# Reading a nanobody interface, replacement by replacement

The target is a MerR family transcriptional regulator from Polaribacter, possibly just one domain of it.

Target sequence: MEYNIIASPLANSTYLQNIDYLEMHWSEKEVINFITKVSDIIIILKLSPETFKKWEKDKTIHKVEVLKQITLYYQIATKDVELLLFFNNLQDPNKLNEFLQ

Starting nanobody, numbered sequentially along the chain: QVQLVESGGGLVQAGGSLRLSCAASGNILLAKSMGWYRQTPGSQRELVATINLLPGVNAGNTNYVDSVKGRFTISGDNAKNTVYLQMSSLKPEDTAVYYCNLEKLPLRRSSEYDYWGQGTQVTVSS

Modelled complex:
């Protein structure tokens, strides 16, 4: 049975913010690369959400590098995977703790 | 290019339900959102509901106009590239042509942001 993938409001807003960031500071090719890699990761999460490593600060949260600049944080529930946040790795790492805790 | 095909409209008595479908064909990877608008003769199109799209996500963030909150639900089936509008507790004032819309990500090199379906009539009788 496949997991149902749910995006939190924060995951949705940070997804769009990172797309804007990539277009502004990198390229449209990098935007397409990001979206494609998100799609590939979601395919994995639907079937095998435990594949990616756990976050050190809260072992109930998993993380996966989408691009060098951007990491996806997510959580696994009974039949759902909740996308929590697409974190731009170049920003202040203390911001991550604020978003997730 | 993206094409949108609506279905599910028709005539229904007040208090009844309808489910509209909008199937998207083509590559929707760059879609930002899909949604439903409605229009009566002599008026501008009114937003009804939107759902934000992320690749492969089953439940994105939704938004509704106040007049339909609690009665209408937008949802998606990303395996079929389809969004639905479940309409319940229908009122005569919900009578309109309902249009499916797809908003593309506003990339700097793209000049085209929106696609529209042809519309489907919903008529709610007393």
């Amino acid at each position: 049975m496949e997991y149902n993938i749910i995006a939190s409001p924060l995951a949705n807003s940070t997804y769009l913010q990172n797309i804007d960031y990539l277009e502004m500071h990198w390229s449209e090719k990098e935007v397409i690369n990001f979206i494609t890699k998100v799609s590939d990761i979601i395919i994995i999460l639907k079937l095998s959400p435990e594949t990616f490593k756990k976050w050190e600060k809260d072992k109930t949260i998993h993380k996966v590098e989408v691009l060098k600049q951007i990491t996806l944080y997510y959580q696994i529930a009974t039949k759902d995977v909740e996308l929590l946040l697409f974190f731009n790795n170049l920003q202040d790492p203390n911001k991550l703790n604020e978003f997730l805790q | 290019q993206v094409q949108l095909v609506e279905s599910g409209g028709g005539l229904v008595q007040a208090g009844g339900s309808l489910r509209l479908s909008c199937a998207a064909s083509g590559n929707i990877l760059l879609a930002k959102s899909m949604g439903w608008y409605r229009q009566t003769p002599g008026s501008q199109r009114e937003l009804v509901a939107t759902i934000n799209l992320l690749p492969g996500v089953n439940a994105g963030n939704t938004n509704y106009v106040d007049s339909v909150k609690g009665r209408f639900t937008i949802s998606g089936d990303n395996a079929k590239n389809t969004v639905y509008l479940q309409m319940s507790s229908l009122k005569p004032e919900d009578t309109a042509v309902y249009y499916c819309n797809l908003e593309k990500l506003p990339l700097r090199r793209s000049s085209e942001y929106d696609y529209w379906g042809q519309g489907t009539q919903v008529t709610v009788s007393s």

All structures and binding effects here, however plausible, are computed rather than measured.

## Trial 1

Problem: In the binder's CDR2 loop, the backbone of Gly56 hydrogen-bonds to the target's Lys46. What does Gly56→Gln do?

Solution: It is predicted to diminish binding sharply, and no reliable pose emerges. The loop may need glycine's small size or backbone freedom. The starting sequence remains the working design.

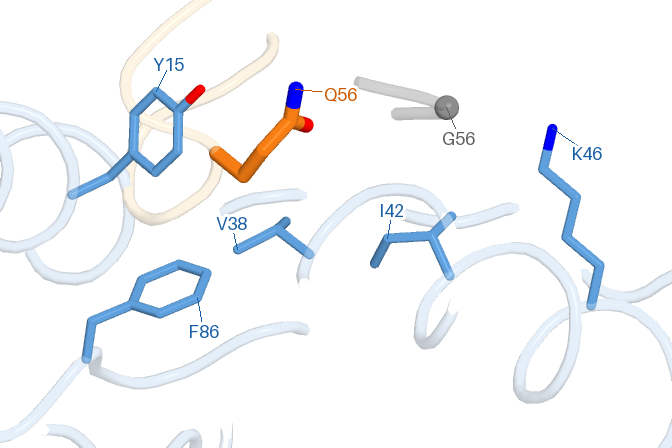
Gly56→Gln overlaid on the earlier pose near Tyr15, Ile42 and Lys46, with the old residue gray, the new orange and the target blue. Each close-up shows one of several predicted models, with close polar atoms joined by dashes; the text goes by what most predictions agree on, which may be fewer bonds.

## Trial 2

Problem: Asn52 in CDR2 rests against the target's Asn12. Does Asn52→His matter?

Solution: The replacement is predicted to be harmless, but brings no gain and is not kept. Histidine only grazes Asn12, suggesting that this contact contributes little.

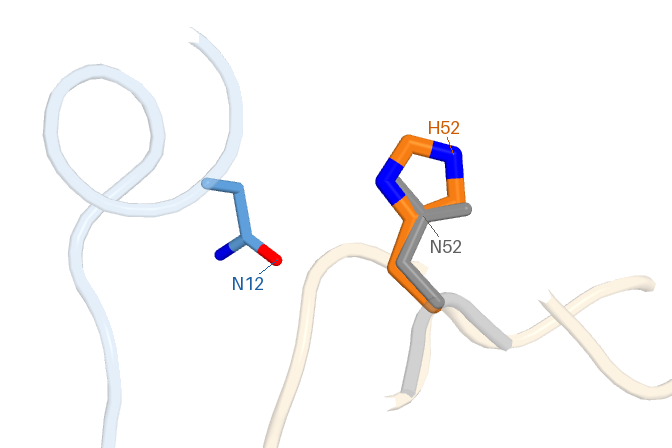
Asn52→His beside the target's Asn12.

## Trial 3

Problem: Gly56 bonds to the target's Lys46, and Arg109 in CDR3 lies against its Glu28. How does Gly56→Leu + Arg109→Asn fare?

Solution: The pair is computed to be strongly unfavorable, leaving no credible pose. Losing glycine may again be enough, though arginine's share is unknown.

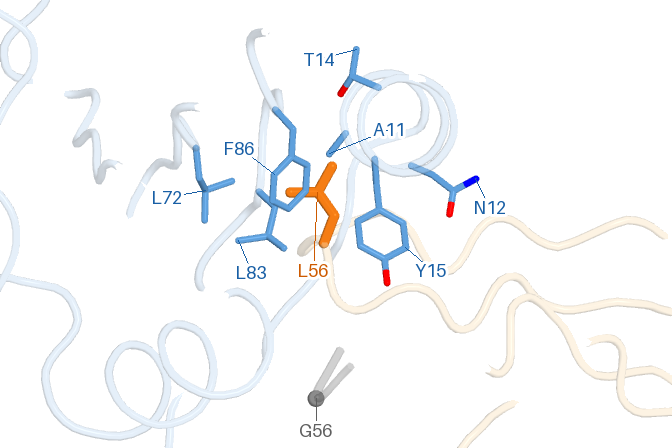
Gly56→Leu overlaid on the earlier pose near the target's Asn12, Tyr15 and Phe86.

## Trial 4

Problem: Leu54 in CDR2 contacts the target's Asn12, Tyr15 and Phe86, while Asn58 touches its Asn4 and hydrogen-bonds to Ile5. What follows from Leu54→Tyr + Asn58→Phe?

Solution: The variant comes out far behind in the prediction. Tyr54 adds contacts with the target's Ala7, Ala11, Ile42 and Leu83, but Phe58 finds no stable partner. A looser hold on the target's Ile5–Ala7 strand may outweigh those gains, though neither replacement is isolated.

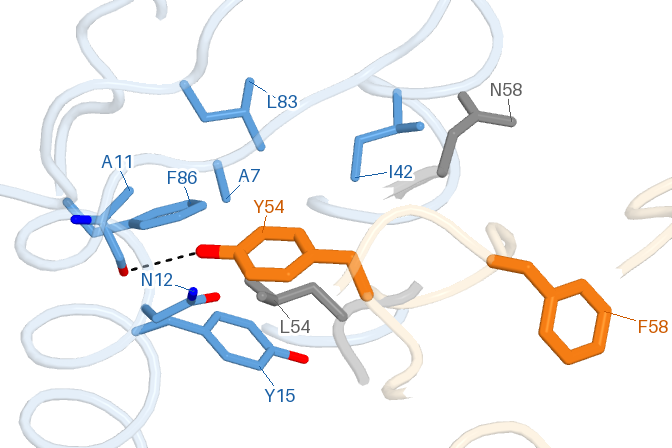
Leu54→Tyr + Asn58→Phe, with the target's Ala7, Asn12, Tyr15 and Phe86.

## Trial 5

Problem: Besides Gly56's bond to Lys46, the binder's Ala59 pairs its backbone with the target's Ile5 and Ala7 and touches Ile6. What about Gly56→Met + Ala59→Leu?

Solution: Predicted binding diminishes greatly, with no dependable pose. Three different side chains at position 56 now share this result, pointing to a need for glycine.

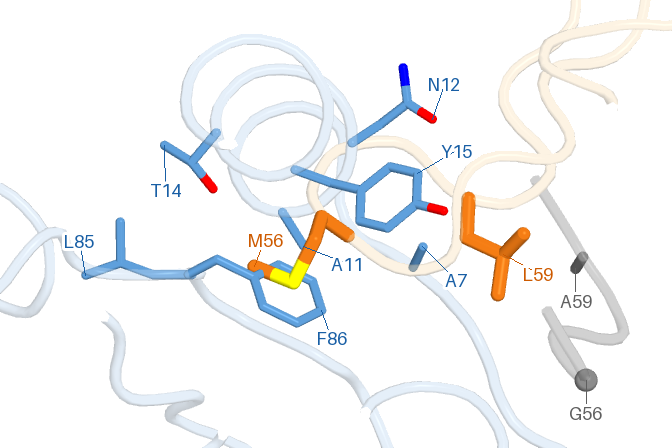
Gly56→Met + Ala59→Leu overlaid on the earlier pose near the target's Ala7, Tyr15 and Phe86.

## Trial 6

Problem: In CDR1, Leu29 leans on the target's Ile35, and Ala31 has no steady partner. What is the effect of Leu29→Tyr + Ala31→Val?

Solution: It is predicted to be very harmful. The pose shifts: Tyr29 meets the target's Glu28 and Ile32, Val31 remains unengaged, and the binder's Leu54 leaves Tyr15 and Phe86. Added bulk in CDR1 may pull CDR2 out of place.

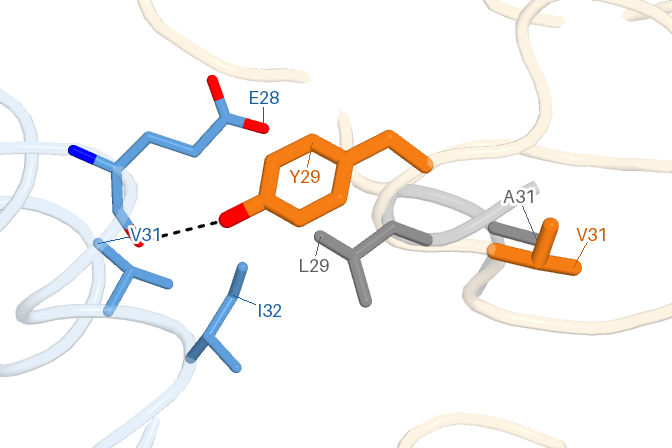
Leu29→Tyr + Ala31→Val near the target's Glu28, Val31 and Ile32, with the old binder overlaid on the new pose.

## Trial 7

Problem: Pro55 in CDR2 sits against the target's Tyr15 and Ser39, and Leu105 in CDR3 against its Ile19. Where does Pro55→Ala + Leu105→Ile lead?

Solution: The pair is predicted to boost binding and enters the working design. Ala55 contacts the target's Val38 and Ser39 and makes a backbone hydrogen bond to Tyr15, while Ile105 retains Ile19. The binder's Asn61 gains a bond to Ala7, although Asn58 loses its backbone pairing with Ile5. Removing proline's ring may let the loop settle against the helices, but credit cannot be divided.

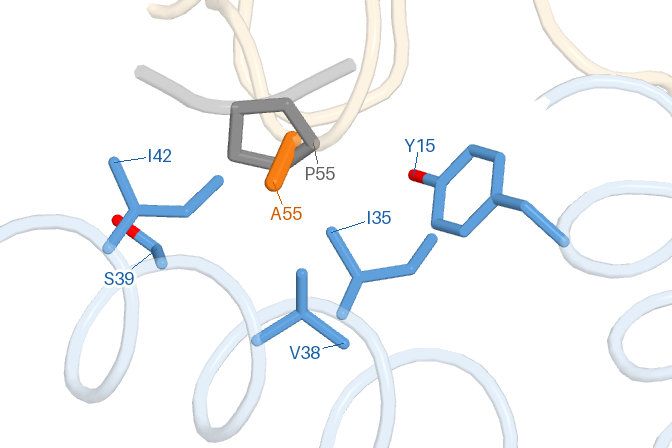
Pro55→Ala among the target's Tyr15, Val38 and Ser39.

## Trial 8

Problem: Lys32 in CDR1 touches the target's Leu16, and Arg109 its Glu28. How does Lys32→Phe + Arg109→Gly compare?

Solution: It comes out far behind in the prediction, without a trustworthy pose. Removing two positive charges may be costly against an acidic target surface, but no modelled contacts can confirm this.

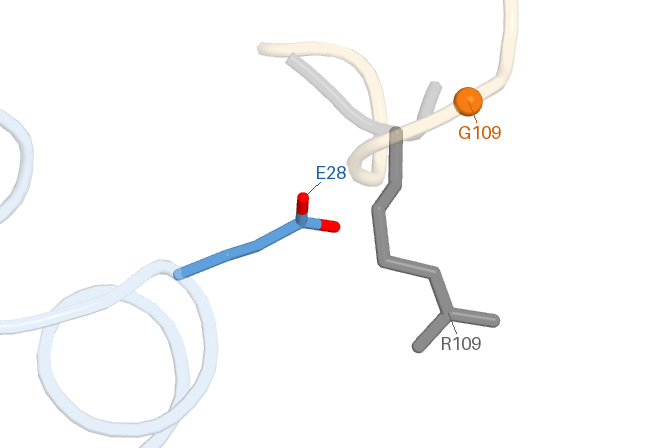
Arg109→Gly overlaid on the earlier pose near the target's Glu28.

## Trial 9

Problem: The binder's Asn58 now only brushes the target's Ile5. What does Asn58→Tyr change?

Solution: This replacement is computed to be favorable and joins the working design. Tyrosine touches Ile5 just as lightly, so the contacts do not explain the gain.

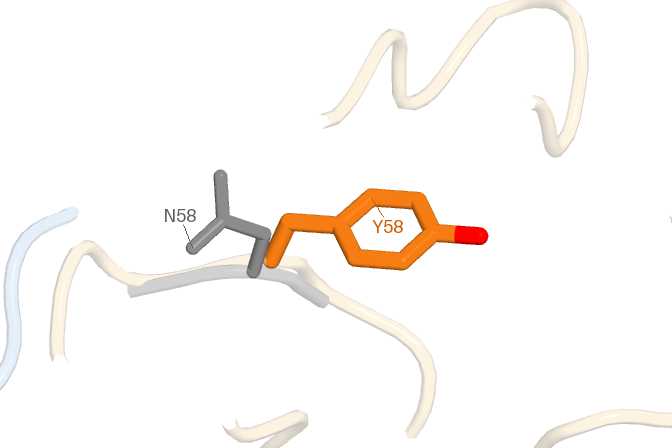
Asn58→Tyr, with no target residue close enough to be drawn.

## Trial 10

Problem: Ala55 bonds to the target's Tyr15 and touches Val38 and Ser39, while Ile105 meets its Ile19. What happens with Ala55→Val + Ile105→Leu?

Solution: A large loss of binding is predicted. Val55 touches the same residues but loses the hydrogen bond, and Leu105 still meets Ile19. Branched valine may crowd the site, although restoring leucine could also contribute.

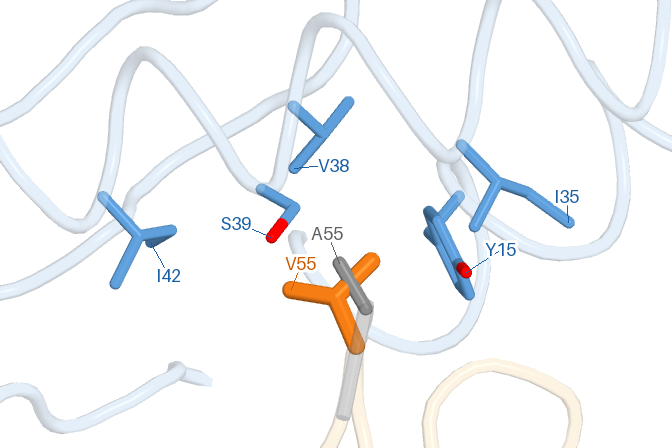
Ala55→Val among the target's Tyr15, Val38 and Ser39.

## Trial 11

Problem: Leu54 nestles against the target's Tyr15, Leu83 and Phe86, and Tyr58 skims its Ile5. How does Leu54→Arg + Tyr58→Ile perform?

Solution: The combination is computed to be highly unfavorable. Arg54 hydrogen-bonds to the target's Asn12 but gives up the hydrophobic packing, and Ile58 makes no lasting contact. Charge probably suits this patch poorly, and the helpful Tyr58 is gone too.

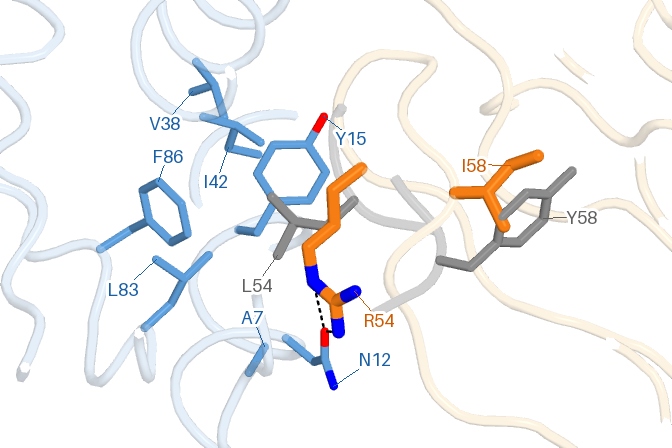
Leu54→Arg + Tyr58→Ile, with the target's Asn12, Tyr15, Leu83 and Phe86.

## Trial 12

Problem: Ala59 touches the target's Ile6 and bonds to Ala7, while Leu107 in CDR3 lies on its Glu23 and Glu28. What comes of Ala59→Leu + Leu107→Asp?

Solution: The prediction is about level, so the working design stands. Leu59 moves to the target's Ile5, which gains a backbone bond from the binder's Gly60, while Asp107 puts a like charge near Glu23. These effects may cancel. Leu59's tolerance here further implicates position 56 in trial 5.

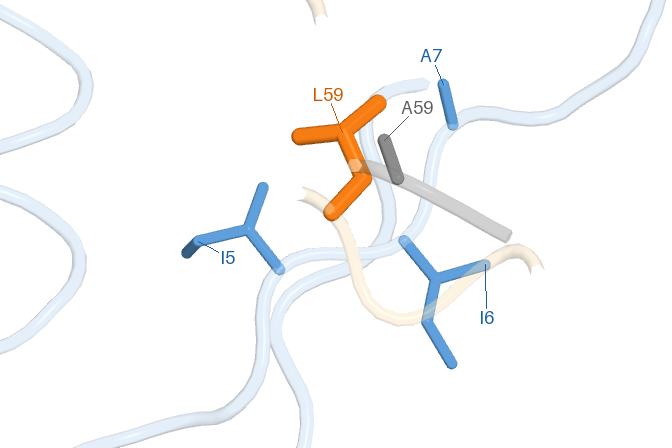
Ala59→Leu beside the target's Ile5, Ile6 and Ala7.

## Trial 13

Problem: Arg108 in CDR3 forms a salt bridge with the target's Asp20 and a backbone hydrogen bond to Glu23. Does Arg108→Lys make a difference?

Solution: It is predicted to be harmless, though no improvement, and arginine stays. Lysine keeps the positive charge and the Glu23 contacts but loses the bridge, which therefore seems dispensable.

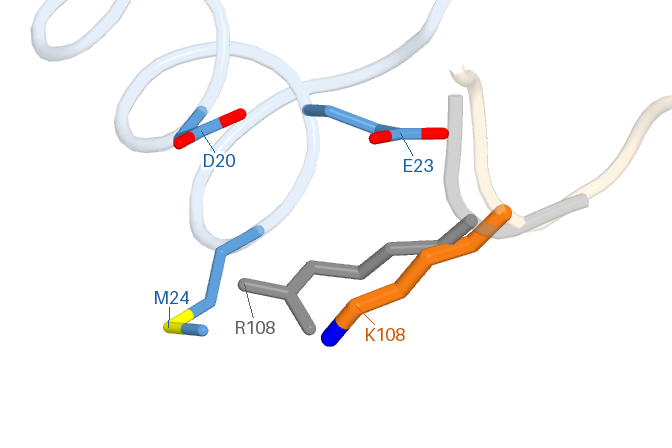
Arg108→Lys near the target's Asp20, Glu23 and Met24.

## Trial 14

Problem: Leu29 lightly touches the target's Tyr15, Ile35 and Ser39, and Ile105 rests on its Ile19. What does Leu29→Glu + Ile105→Asp bring?

Solution: The pair is predicted to be severely harmful. Glu29 hydrogen-bonds to the target's Thr36 and Ser39, but Asp105 abandons Ile19, and the binder's Arg108 loses its bond to Glu23. Trading hydrophobic packing for negative charge near Asp20 and Glu23 is a plausible cause.

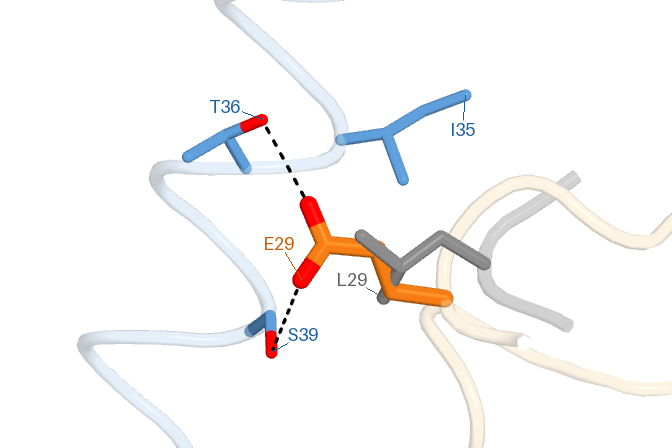
Leu29→Glu near the target's Ile35, Thr36 and Ser39.

## Trial 15

Problem: Leu54 contacts the target's Tyr15, Leu83 and Phe86, while Pro106 in CDR3 hardly reaches its Glu23. How does Leu54→Gln + Pro106→Leu turn out?

Solution: It comes out behind in the prediction. Gln54 keeps Tyr15 and bonds to the target's Asn12 but loses Leu83 and Phe86, and Leu106 stays peripheral. A polar bond may not repay the lost hydrophobic surface, though removing proline could also matter.

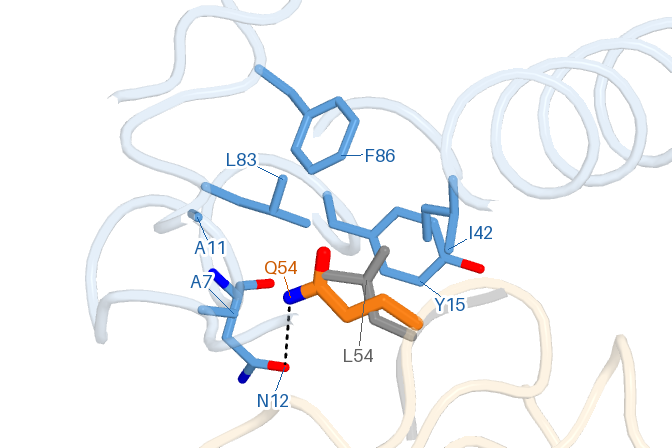
Leu54→Gln among the target's Asn12, Tyr15, Leu83 and Phe86.

## Trial 16

Problem: Leu54 still lies against the target's Tyr15, Leu83 and Phe86, and Leu107 against its Glu23 and Glu28. What is the result of Leu54→Tyr + Leu107→Met?

Solution: Together they are predicted to be helpful, and both enter the working design. Tyr54 trades Leu83 and Phe86 for the target's Ala7 and Asn12, keeping Tyr15 and hydrogen-bonding to Asn12. Met107 additionally reaches the target's Val31. Broad packing plus a polar bond may suit position 54, but its opposite result in trial 4 suggests that the accompanying residues matter.

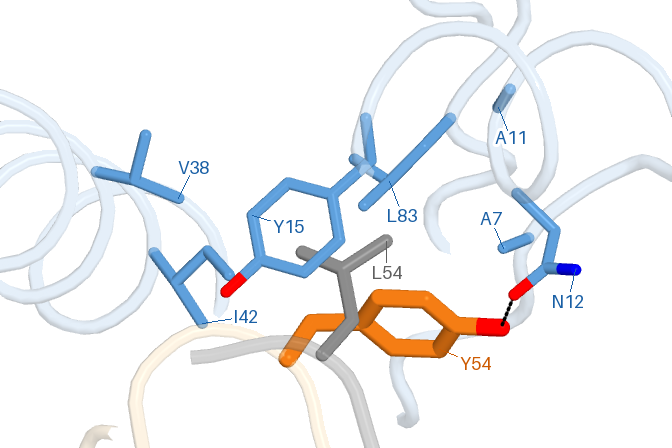
Leu54→Tyr among the target's Ala7, Asn12 and Tyr15.

## Trial 17

Problem: Ala55 bonds to the target's Tyr15 and touches Ile35, Val38 and Ser39, while Arg109's backbone now bonds to its Glu23. What about Ala55→Val + Arg109→Lys?

Solution: This is predicted to diminish binding substantially. Lys109 preserves its bond, whereas Val55 loses Tyr15 and Val38 and bonds to Ser39 instead. Valine has now accompanied two large losses, suggesting that it fits poorly.

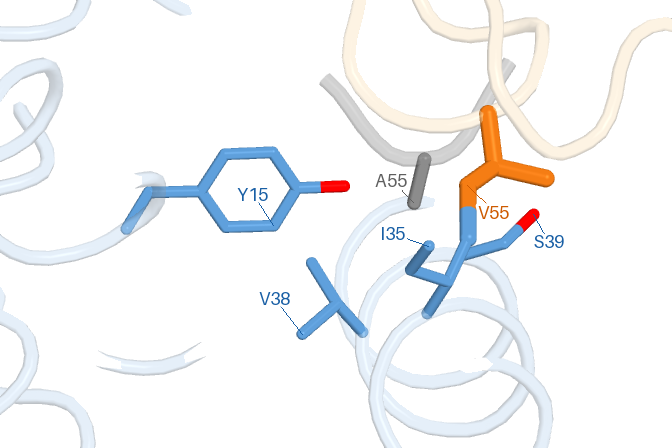
Ala55→Val beside the target's Tyr15, Ile35, Val38 and Ser39.

## Trial 18

Problem: Tyr54 contacts the target's Ala7, Asn12 and Tyr15, and Ala55 sits among its Tyr15, Ile35, Val38 and Ser39. How does Tyr54→Trp + Ala55→Tyr fare?

Solution: The prediction puts it far behind. Trp54 keeps only Asn12, while Tyr55 takes over much of position 54's former site. The binder also loses CDR1 contacts and Gly60's bond to the target's Ile5. Two adjacent large rings probably displace the loop.

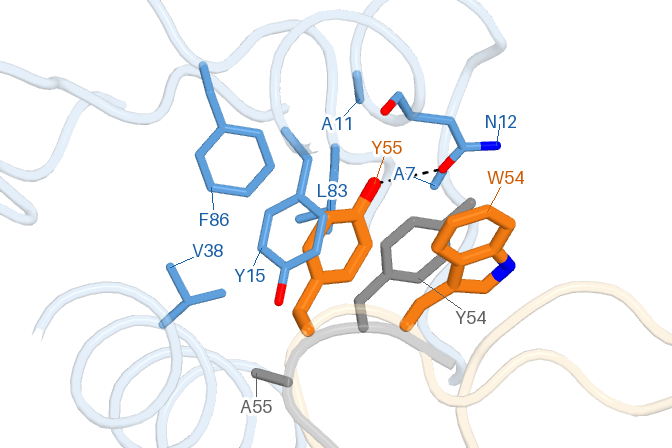
Tyr54→Trp + Ala55→Tyr among the target's Ala7, Asn12, Tyr15 and Phe86.

## Trial 19

Problem: The binder's Leu29 rests on the target's Ile35. What does Leu29→Ala do?

Solution: It is computed to be roughly neutral and is not adopted. Alanine scarcely reaches Ile35, and the binder's Leu30 loses the target's Ile32, so this packing appears to be of minor importance.

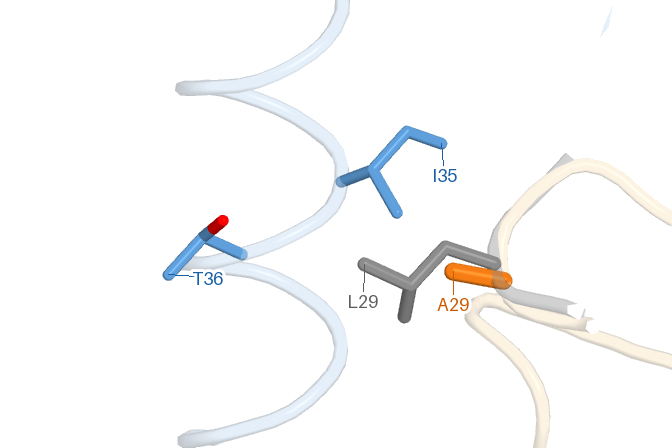
Leu29→Ala near the target's Ile35 and Thr36.

## What the predictions favor

The best design, from trial 16, carries Leu54→Tyr + Pro55→Ala + Asn58→Tyr + Leu105→Ile + Leu107→Met. It comes out far ahead of the start in the prediction, with a confidently modelled interface.

Final sequence: QVQLVESGGGLVQAGGSLRLSCAASGNILLAKSMGWYRQTPGSQRELVATINLYAGVYAGNTNYVDSVKGRFTISGDNAKNTVYLQMSSLKPEDTAVYYCNLEKIPMRRSSEYDYWGQGTQVTVSS

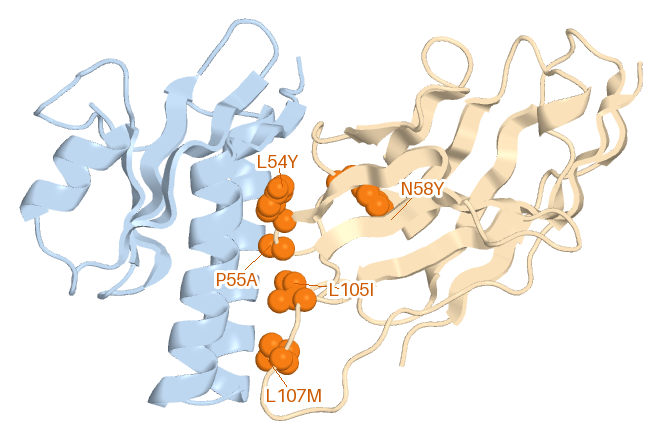
The final complex, with the target pale blue, the binder pale orange and side chains that differ from the start as orange spheres.

In CDR2, the predictions favor glycine at 56, a small alanine at 55 between the target's Tyr15 and Ser39, and a side chain at 54 that packs broadly around Tyr15, ultimately tyrosine. Tyr58 helps for reasons the contacts leave open, while the binder's Gly60 and Asn61 hydrogen-bond to the backbone of the target's Ile5–Ala7 strand.

In CDR3, they favor hydrophobic Ile105 against the target's Leu16 and Ile19, and flexible Met107 reaching its Val31. Arginine or lysine serves at 108, beside the target's Asp20 and Glu23.

Above all, the predictions argue against replacing Gly56 or putting valine or a large ring at 55. With less certainty, since these came in pairs, they discourage arginine or glutamine at 54, negative charge at 105, added bulk in CDR1 and removing the positive charges at 32 and 109.